Scientist: The target is a bacterial KTSC domain-containing protein: MIKTLTKVNSSMVYAVGYDPDEELLEVVFTSGKIWGYENVPKEEYKSLINSRSIGSYMKENIIDCYPDFSIS

The starting design is an antibody Fv: VH: EVKLVESGGGLVQPGGSLRLACATSGFTFSHAIYSWVRQPPGKALEWLGFIRTKLRDETTEYSASVKGRFTISRDNSQSSLYLQMNTLRAEDSATYYCARLGVPGIPGFMYWGQGTLVTVSA VL: DIVMTQSPSSLAVSAGEKVTMNCKSSQSLYNSDQGINKLAWYQQKPGQSPKLLIYWASNRASGVPDRFTGSGSGTDFALTISSVQAEDLAVYYCKQSLSLITFGGGTKLEIK

Predicted starting complex, target first:
Amino acid sequence: MIKTLTKVNSSMVYAVGYDPDEELLEVVFTSGKIWGYENVPKEEYKSLINSRSIGSYMKENIIDCYPDFSIS
Amino acid sequence: EVKLVESGGGLVQPGGSLRLACATSGFTFSHAIYSWVRQPPGKALEWLGFIRTKLRDETTEYSASVKGRFTISRDNSQSSLYLQMNTLRAEDSATYYCARLGVPGIPGFMYWGQGTLVTVSA
Amino acid sequence: DIVMTQSPSSLAVSAGEKVTMNCKSSQSLYNSDQGINKLAWYQQKPGQSPKLLIYWASNRASGVPDRFTGSGSGTDFALTISSVQAEDLAVYYCKQSLSLITFGGGTKLEIK
Repeated sequence: MIKTLTKVNSSMVYAVGYDPDEELLEVVFTSGKIWGYENVPKEEYKSLINSRSIGSYMKENIIDCYPDFSIS
Repeated sequence: EVKLVESGGGLVQPGGSLRLACATSGFTFSHAIYSWVRQPPGKALEWLGFIRTKLRDETTEYSASVKGRFTISRDNSQSSLYLQMNTLRAEDSATYYCARLGVPGIPGFMYWGQGTLVTVSA
Repeated sequence: DIVMTQSPSSLAVSAGEKVTMNCKSSQSLYNSDQGINKLAWYQQKPGQSPKLLIYWASNRASGVPDRFTGSGSGTDFALTISSVQAEDLAVYYCKQSLSLITFGGGTKLEIK
């Protein structure tokens, strides 16, 4: 789906990718599963990648807050 | 201000059909997944189904109790959600709610309409 | 389909008493990727639409008093009200969202 993934320092999340035109966030969990999150504003993505804890940010702001789907 | 308003409820005979609408305002309608939930008088909440976004081809999922009889649809240009109910039965008598699934920062069904009453009676 | 069973179906207590109501799922609600139990509690007061109280088993929604506590994991969950108030008169529903969505049968709380 998204070609460019950014590895992150997190026990929950291995990498994230973002398509600003589609407002699509892709999250690779450390389990190897990949989830898409729809209609995520660019500012939300910026806040995620710059947060002190990627895993905590995901739980507080992303998970179950946006339409999601399993990619793998 | 976020608002969901159900309409179209009323009295209908068994075997009949009814179409409910949920008009929304105060948010970007096209960005969310929506559910219909019903509650017979004095009884429990029952989830009926949801409809996905246009990115997911507005595909639907239904509870077993209504699959094949009820159809959820959406019109993003009118910011409206619909429930088509066919082959109605007495046990379909309930208050019908629409609800938005998830908002930024808040999971689950944060926003509900006030409900519209459907009575299926011979 | 995931079946949600609530107990008791109803109870009556005096104001100020502690109550615990239970919710059991037919299969684990734990999502291991996210580290979250996909269980929520809703409060429905007479004549009103449901209101989200607790999400992910133990997180209070905004504006929910701290006397409401959600607990449990896997298949067994509880909602505890540490000191029941008159305005807590309601039916309480648990809901799973791991696979589609299912509500429990509800627990009706009455104040003596």

How does it sit on the target?

Colleague: Structures and binding outcomes here are all computed, not measured. Numbering runs sequentially along each chain. The VH loops meet target E38, N39, Y66, P67 and F69, while VL covers target F29, K33, K59 and I63. Both chains converge on target D64, which touches VH P107, forms a salt bridge with VL K38 and hydrogen-bonds to VL W56.

Scientist: VH L55 rests against target E38, VH G105 grazes target E60, N61 and C65, and VH G108 grazes target D64. What do L55D, G105A and G108P do?

Colleague: This mutant ranks far worse than the start, with no reliable placement on the target. Aspartate may repel target E38, and replacing both glycines may restrict CDR-H3.

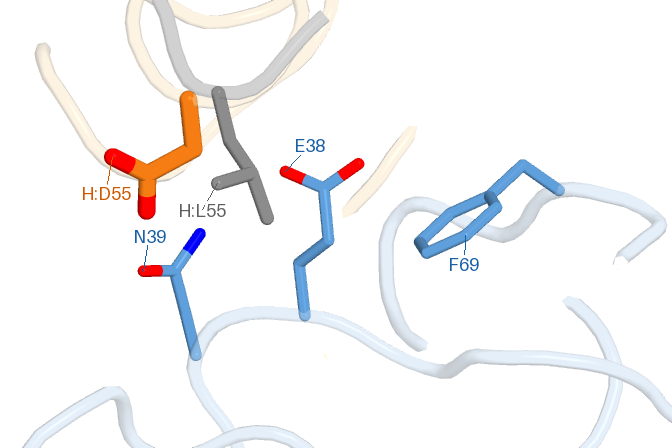
VH L55D is overlaid on the earlier pose near target E38, N39 and F69, with the old side chain gray, the new orange and target residues blue. Throughout, dashed lines are the polar contacts of just the one model drawn; a bond that most other predictions lack is treated as absent in the text.

Scientist: And VH H31K with V103D? The histidine contacts target N39, including through a backbone hydrogen bond, and the valine brushes target C65.

Colleague: Predicted binding is greatly reduced. The lysine keeps those contacts and adds a salt bridge to target E23, but VL D33 loses its bridge to target K33. The aspartate, still making little contact, may be unwelcome near an acidic surface.

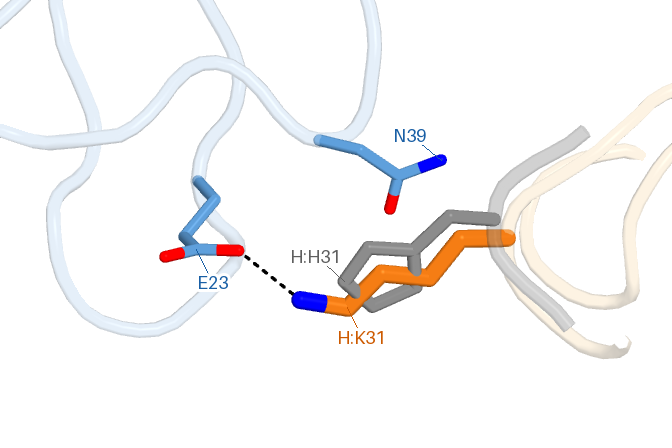
VH H31K is shown with target E23 and N39.

Scientist: VH T53 hydrogen-bonds to target E38 and lies against target P67. How about T53D with VH V103I?

Colleague: The pair is predicted to be strongly deleterious, and its pose is uncertain. Repulsion between the aspartate and target E38 is a plausible cause.

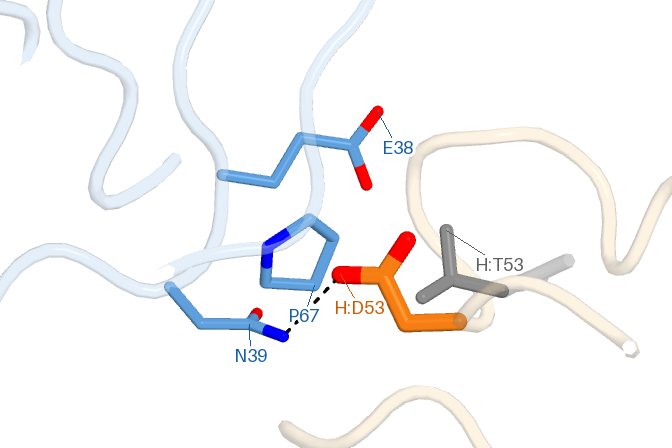
VH T53D is shown beside target E38, N39 and P67.

Scientist: VH R56 touches target F69, while VL K38 and W56 hold target D64. What happens with VH R56Y plus VL K38H and W56E?

Colleague: It scores far below the start, and no dependable complex emerges. Histidine probably weakens the salt bridge, while glutamate replaces a broad aromatic surface with a charge that could repel target D64.

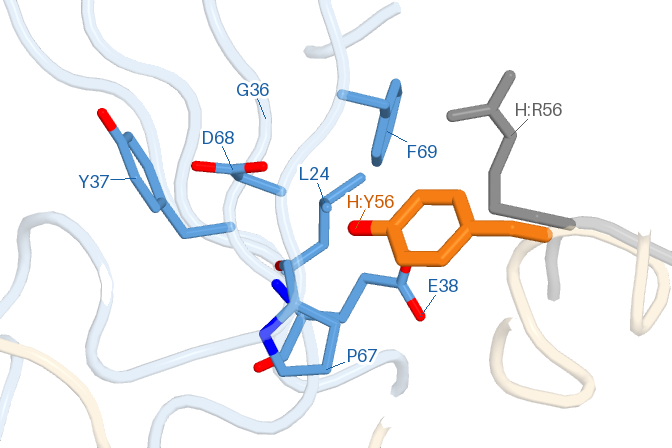
VH R56Y is overlaid on the earlier pose near target E38 and F69.

Scientist: VL Q34 lies against target F29 and I63. Suppose it becomes phenylalanine, Q34F, alongside VH H31N and G105D?

Colleague: Predicted affinity is much lower, with the binding mode unresolved. The aspartate could clash electrostatically with target E60, though the three effects cannot be separated.

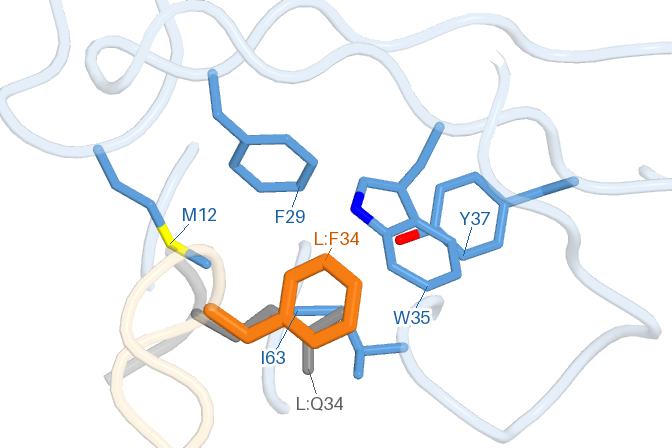
VL Q34F is shown among target F29, W35 and I63.

Scientist: What about VH I33E and L55T, where the old side chains touch target P67 and E38, respectively?

Colleague: This mutant ranks better and becomes the running best. Both positions keep their partners. VH P107 shifts from target D64 to C65, and VH G108 gains a backbone-to-backbone hydrogen bond with target D64. CDR-H3 may be better seated, although the local contacts do not explain why.

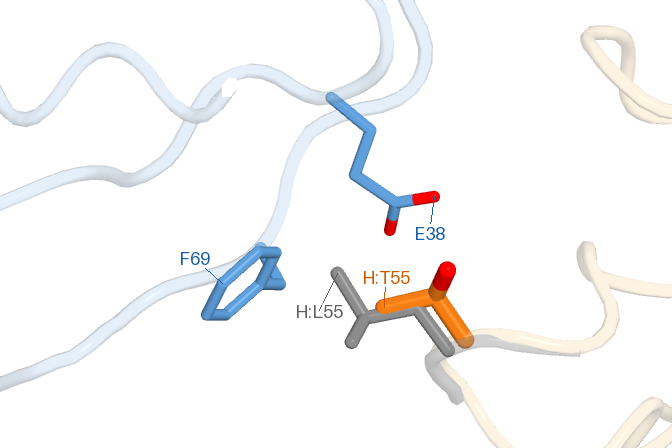
VH L55T is shown with target E38 and F69.

Scientist: From there, what about VH T53S and G108Q, at positions hydrogen-bonded to target E38 and D64?

Colleague: It scores far below the running best. Both bonds survive, the glutamine rests against target D64, and hydrogen bonds appear elsewhere. However, serine loses contact with target P67, and VH E33 approaches the like-charged target E38. Threonine's methyl group may matter for the fit.

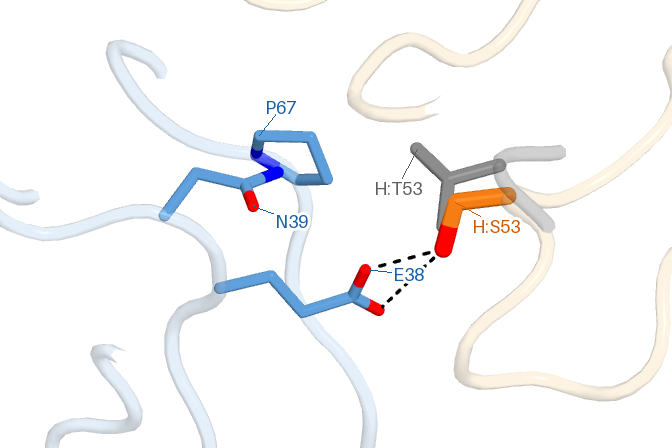
VH T53S is shown beside target E38, N39 and P67.

Scientist: VL W56 covers target K59 and I63 as well as D64. How does W56F fare with VH T53N and R56K?

Colleague: Predicted binding is sharply reduced, without a trustworthy pose. Phenylalanine lacks tryptophan's hydrogen-bond donor and asparagine lacks threonine's methyl, and either loss could contribute.

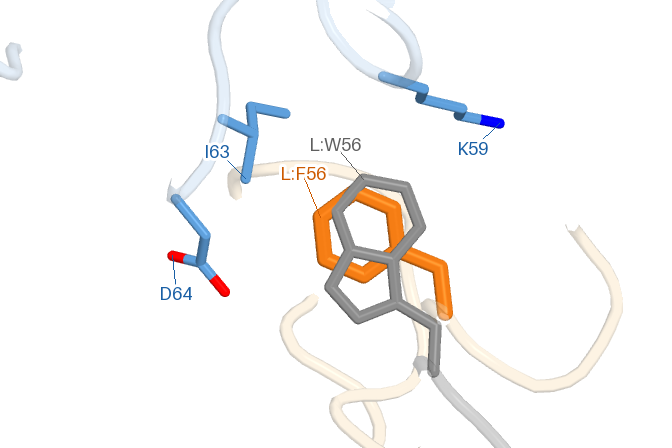
VL W56F is shown with target K59, I63 and D64.

Scientist: VH G102 skims target D64 and C65. VL D33 touches target F29 and K33 and hydrogen-bonds to target S31. What of VH G102R with VL D33Q?

Colleague: That ranks far worse. The arginine contacts target D64 and Y66 and forms a salt bridge with target D68, but the glutamine retains only target F29, and VH G108 loses its backbone bond. The new charge pair apparently cannot offset the losses.

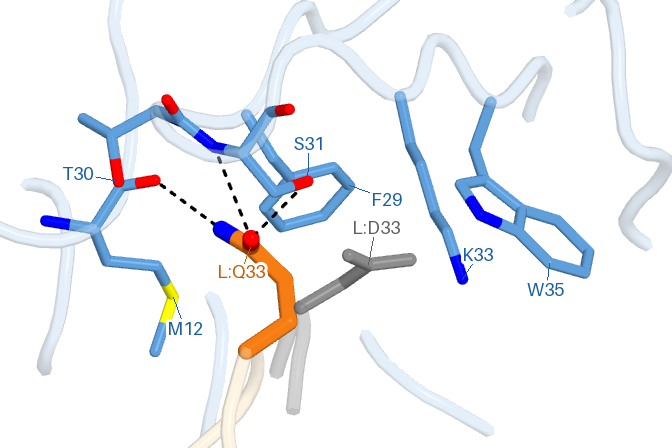
VL D33Q is shown near target F29, S31 and K33.

Scientist: And VH R56K with VL Q34R, changing the residues against target F69 and against target F29 and I63?

Colleague: Predicted affinity is far lower. The lysine gains a salt bridge to target E38, and the arginine bridges to target D64 and D68. Yet VL positions 33 and 34 both leave target F29, and the VH G108 backbone bond disappears. Those contacts may be worth more than added charge pairs.

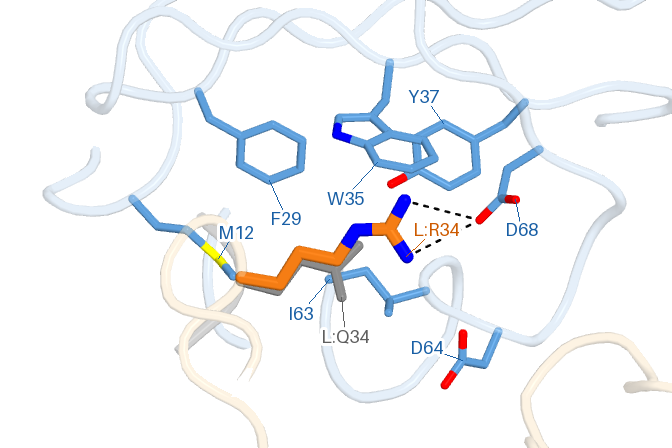
VL Q34R is shown among target F29, W35, D64 and D68.

Scientist: VH E33 touches target P67, VH P104 meets target Y66, and VL G35 just reaches target K59. What about VH E33I and P104A with VL G35L?

Colleague: The combination is predicted to be highly deleterious. The leucine gains contact with target M12 and a backbone hydrogen bond to target K59, and the isoleucine keeps target P67. But alanine loses target Y66, and the VH G108 bond goes again, suggesting an unsettled CDR-H3.

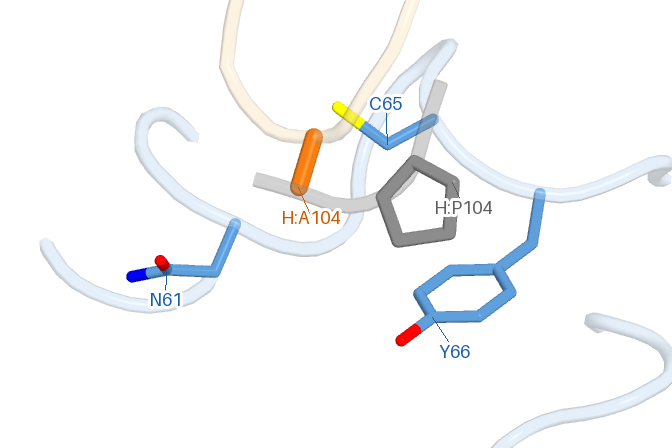
VH P104A is shown with target N61, C65 and Y66.

Scientist: Take VH R56Y with VL D33L and G35Y, at positions facing target F69, S31 and K59, respectively. What follows?

Colleague: It ranks far worse, and its placement is too uncertain to read contacts from. Leucine's side chain cannot hydrogen-bond to target S31, and the tyrosines may be too bulky.

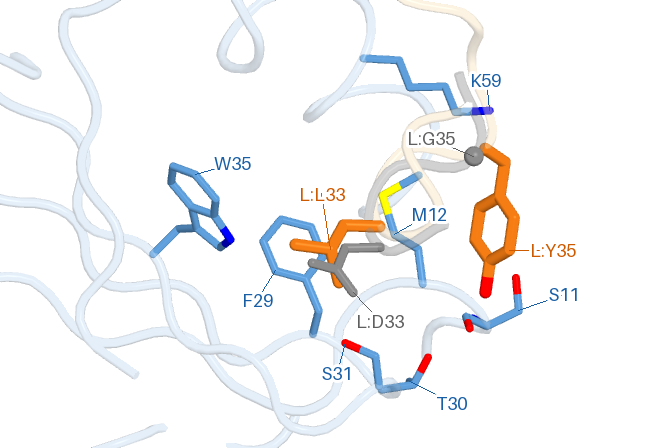
VL D33L and G35Y are overlaid on the earlier pose near target M12, F29, S31 and K59.

Scientist: What about VH G108Q with VL Q34M and A61Y? The glycine bonds to target D64, the old glutamine touches target F29 and I63, and the alanine has no consistent partner.

Colleague: Predicted binding is improved, so all three join the running best. VH Q108 keeps the backbone bond and nestles against target D64. Methionine contacts target F29, W35 and I63, plausibly suiting that hydrophobic patch, and VL D33 gains a hydrogen bond to target W35. The tyrosine makes no lasting contact. VH G108Q also accompanies VH T53S in an earlier mutant, so it guarantees nothing alone.

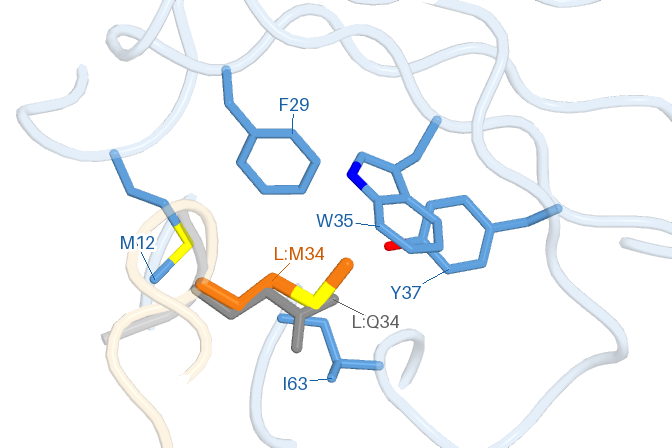
VL Q34M is shown among target F29, W35 and I63.

Scientist: VH E33 and P107 touch target P67 and C65, and VL D33 now bonds to target S31 and W35. How do VH E33V and P107H fare with VL D33Y?

Colleague: They score far below the running best, with no convincing pose. Tyrosine probably disrupts the aspartate's hydrogen bonds, and removing proline may reshape CDR-H3.

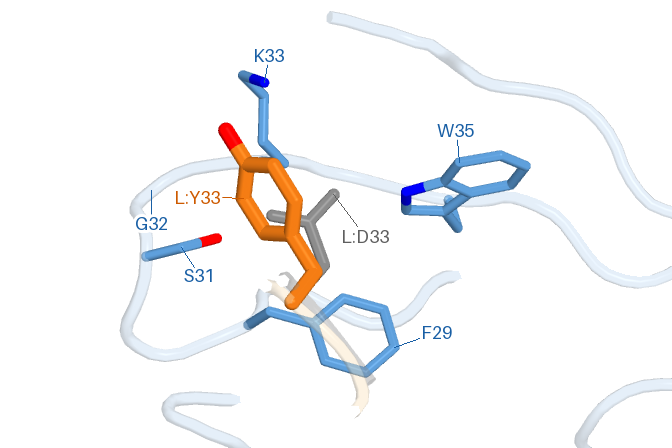
VL D33Y is overlaid on the earlier pose near target S31, K33 and W35.

Scientist: VH G102 only brushes target D64, C65 and Y66, as VL G35 does target K59. What about VH G102T with VL G35Q?

Colleague: Predicted affinity is higher, and both are kept. Threonine fits against target C65 and Y66, while glutamine reaches target M12 and makes a backbone hydrogen bond to target K59. Both seem to fill unused space without displacing other contacts, though neither mutation is isolated.

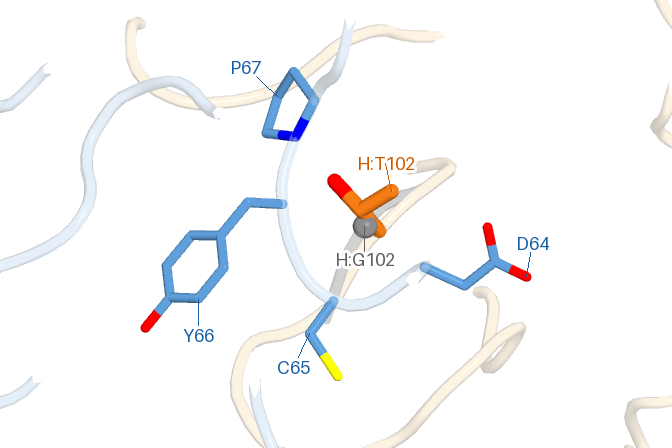
VH G102T is shown beside target D64, C65 and Y66.

Scientist: Which design is best overall?

Colleague: That one, carrying VH I33E, L55T, G102T and G108Q with VL Q34M, G35Q and A61Y. It ranks far better than the start, with a confidently predicted interface: VH: EVKLVESGGGLVQPGGSLRLACATSGFTFSHAEYSWVRQPPGKALEWLGFIRTKTRDETTEYSASVKGRFTISRDNSQSSLYLQMNTLRAEDSATYYCARLTVPGIPQFMYWGQGTLVTVSA VL: DIVMTQSPSSLAVSAGEKVTMNCKSSQSLYNSDMQINKLAWYQQKPGQSPKLLIYWASNRYSGVPDRFTGSGSGTDFALTISSVQAEDLAVYYCKQSLSLITFGGGTKLEIK

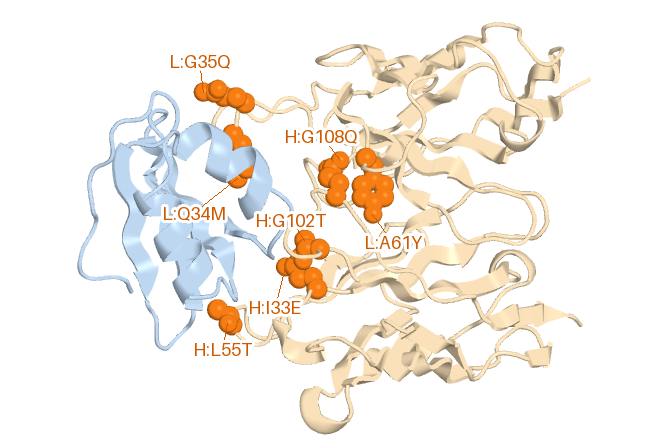
The final complex shows the target pale blue and the binder pale orange, with side chains that differ from the start as orange spheres.

Scientist: So what does this target want from a binder?

Colleague: The mutations come in groups, so individual preferences are inferences. The predictions favor surrounding target D64 with a positive charge at VL 38, tryptophan at VL 56, and hydrogen bonds from VH Q108. They favor a flexible hydrophobic side chain at VL 34 for target F29, W35 and I63, flanked by aspartate at VL 33 for target S31 and W35, and glutamine at VL 35 for target M12 and K59. Along target C65 to P67, they favor compact side chains: threonines at VH 53 and 102, and prolines at VH 104 and 107. VH H31 and R56 remain against target N39 and F69.

They argue against replacing VL D33, VL W56 or VH T53, and against gaining salt bridges at the expense of existing packing and backbone bonds. New acidic residues near the target's own acids also generally accompany worse predictions, with VH I33E the exception.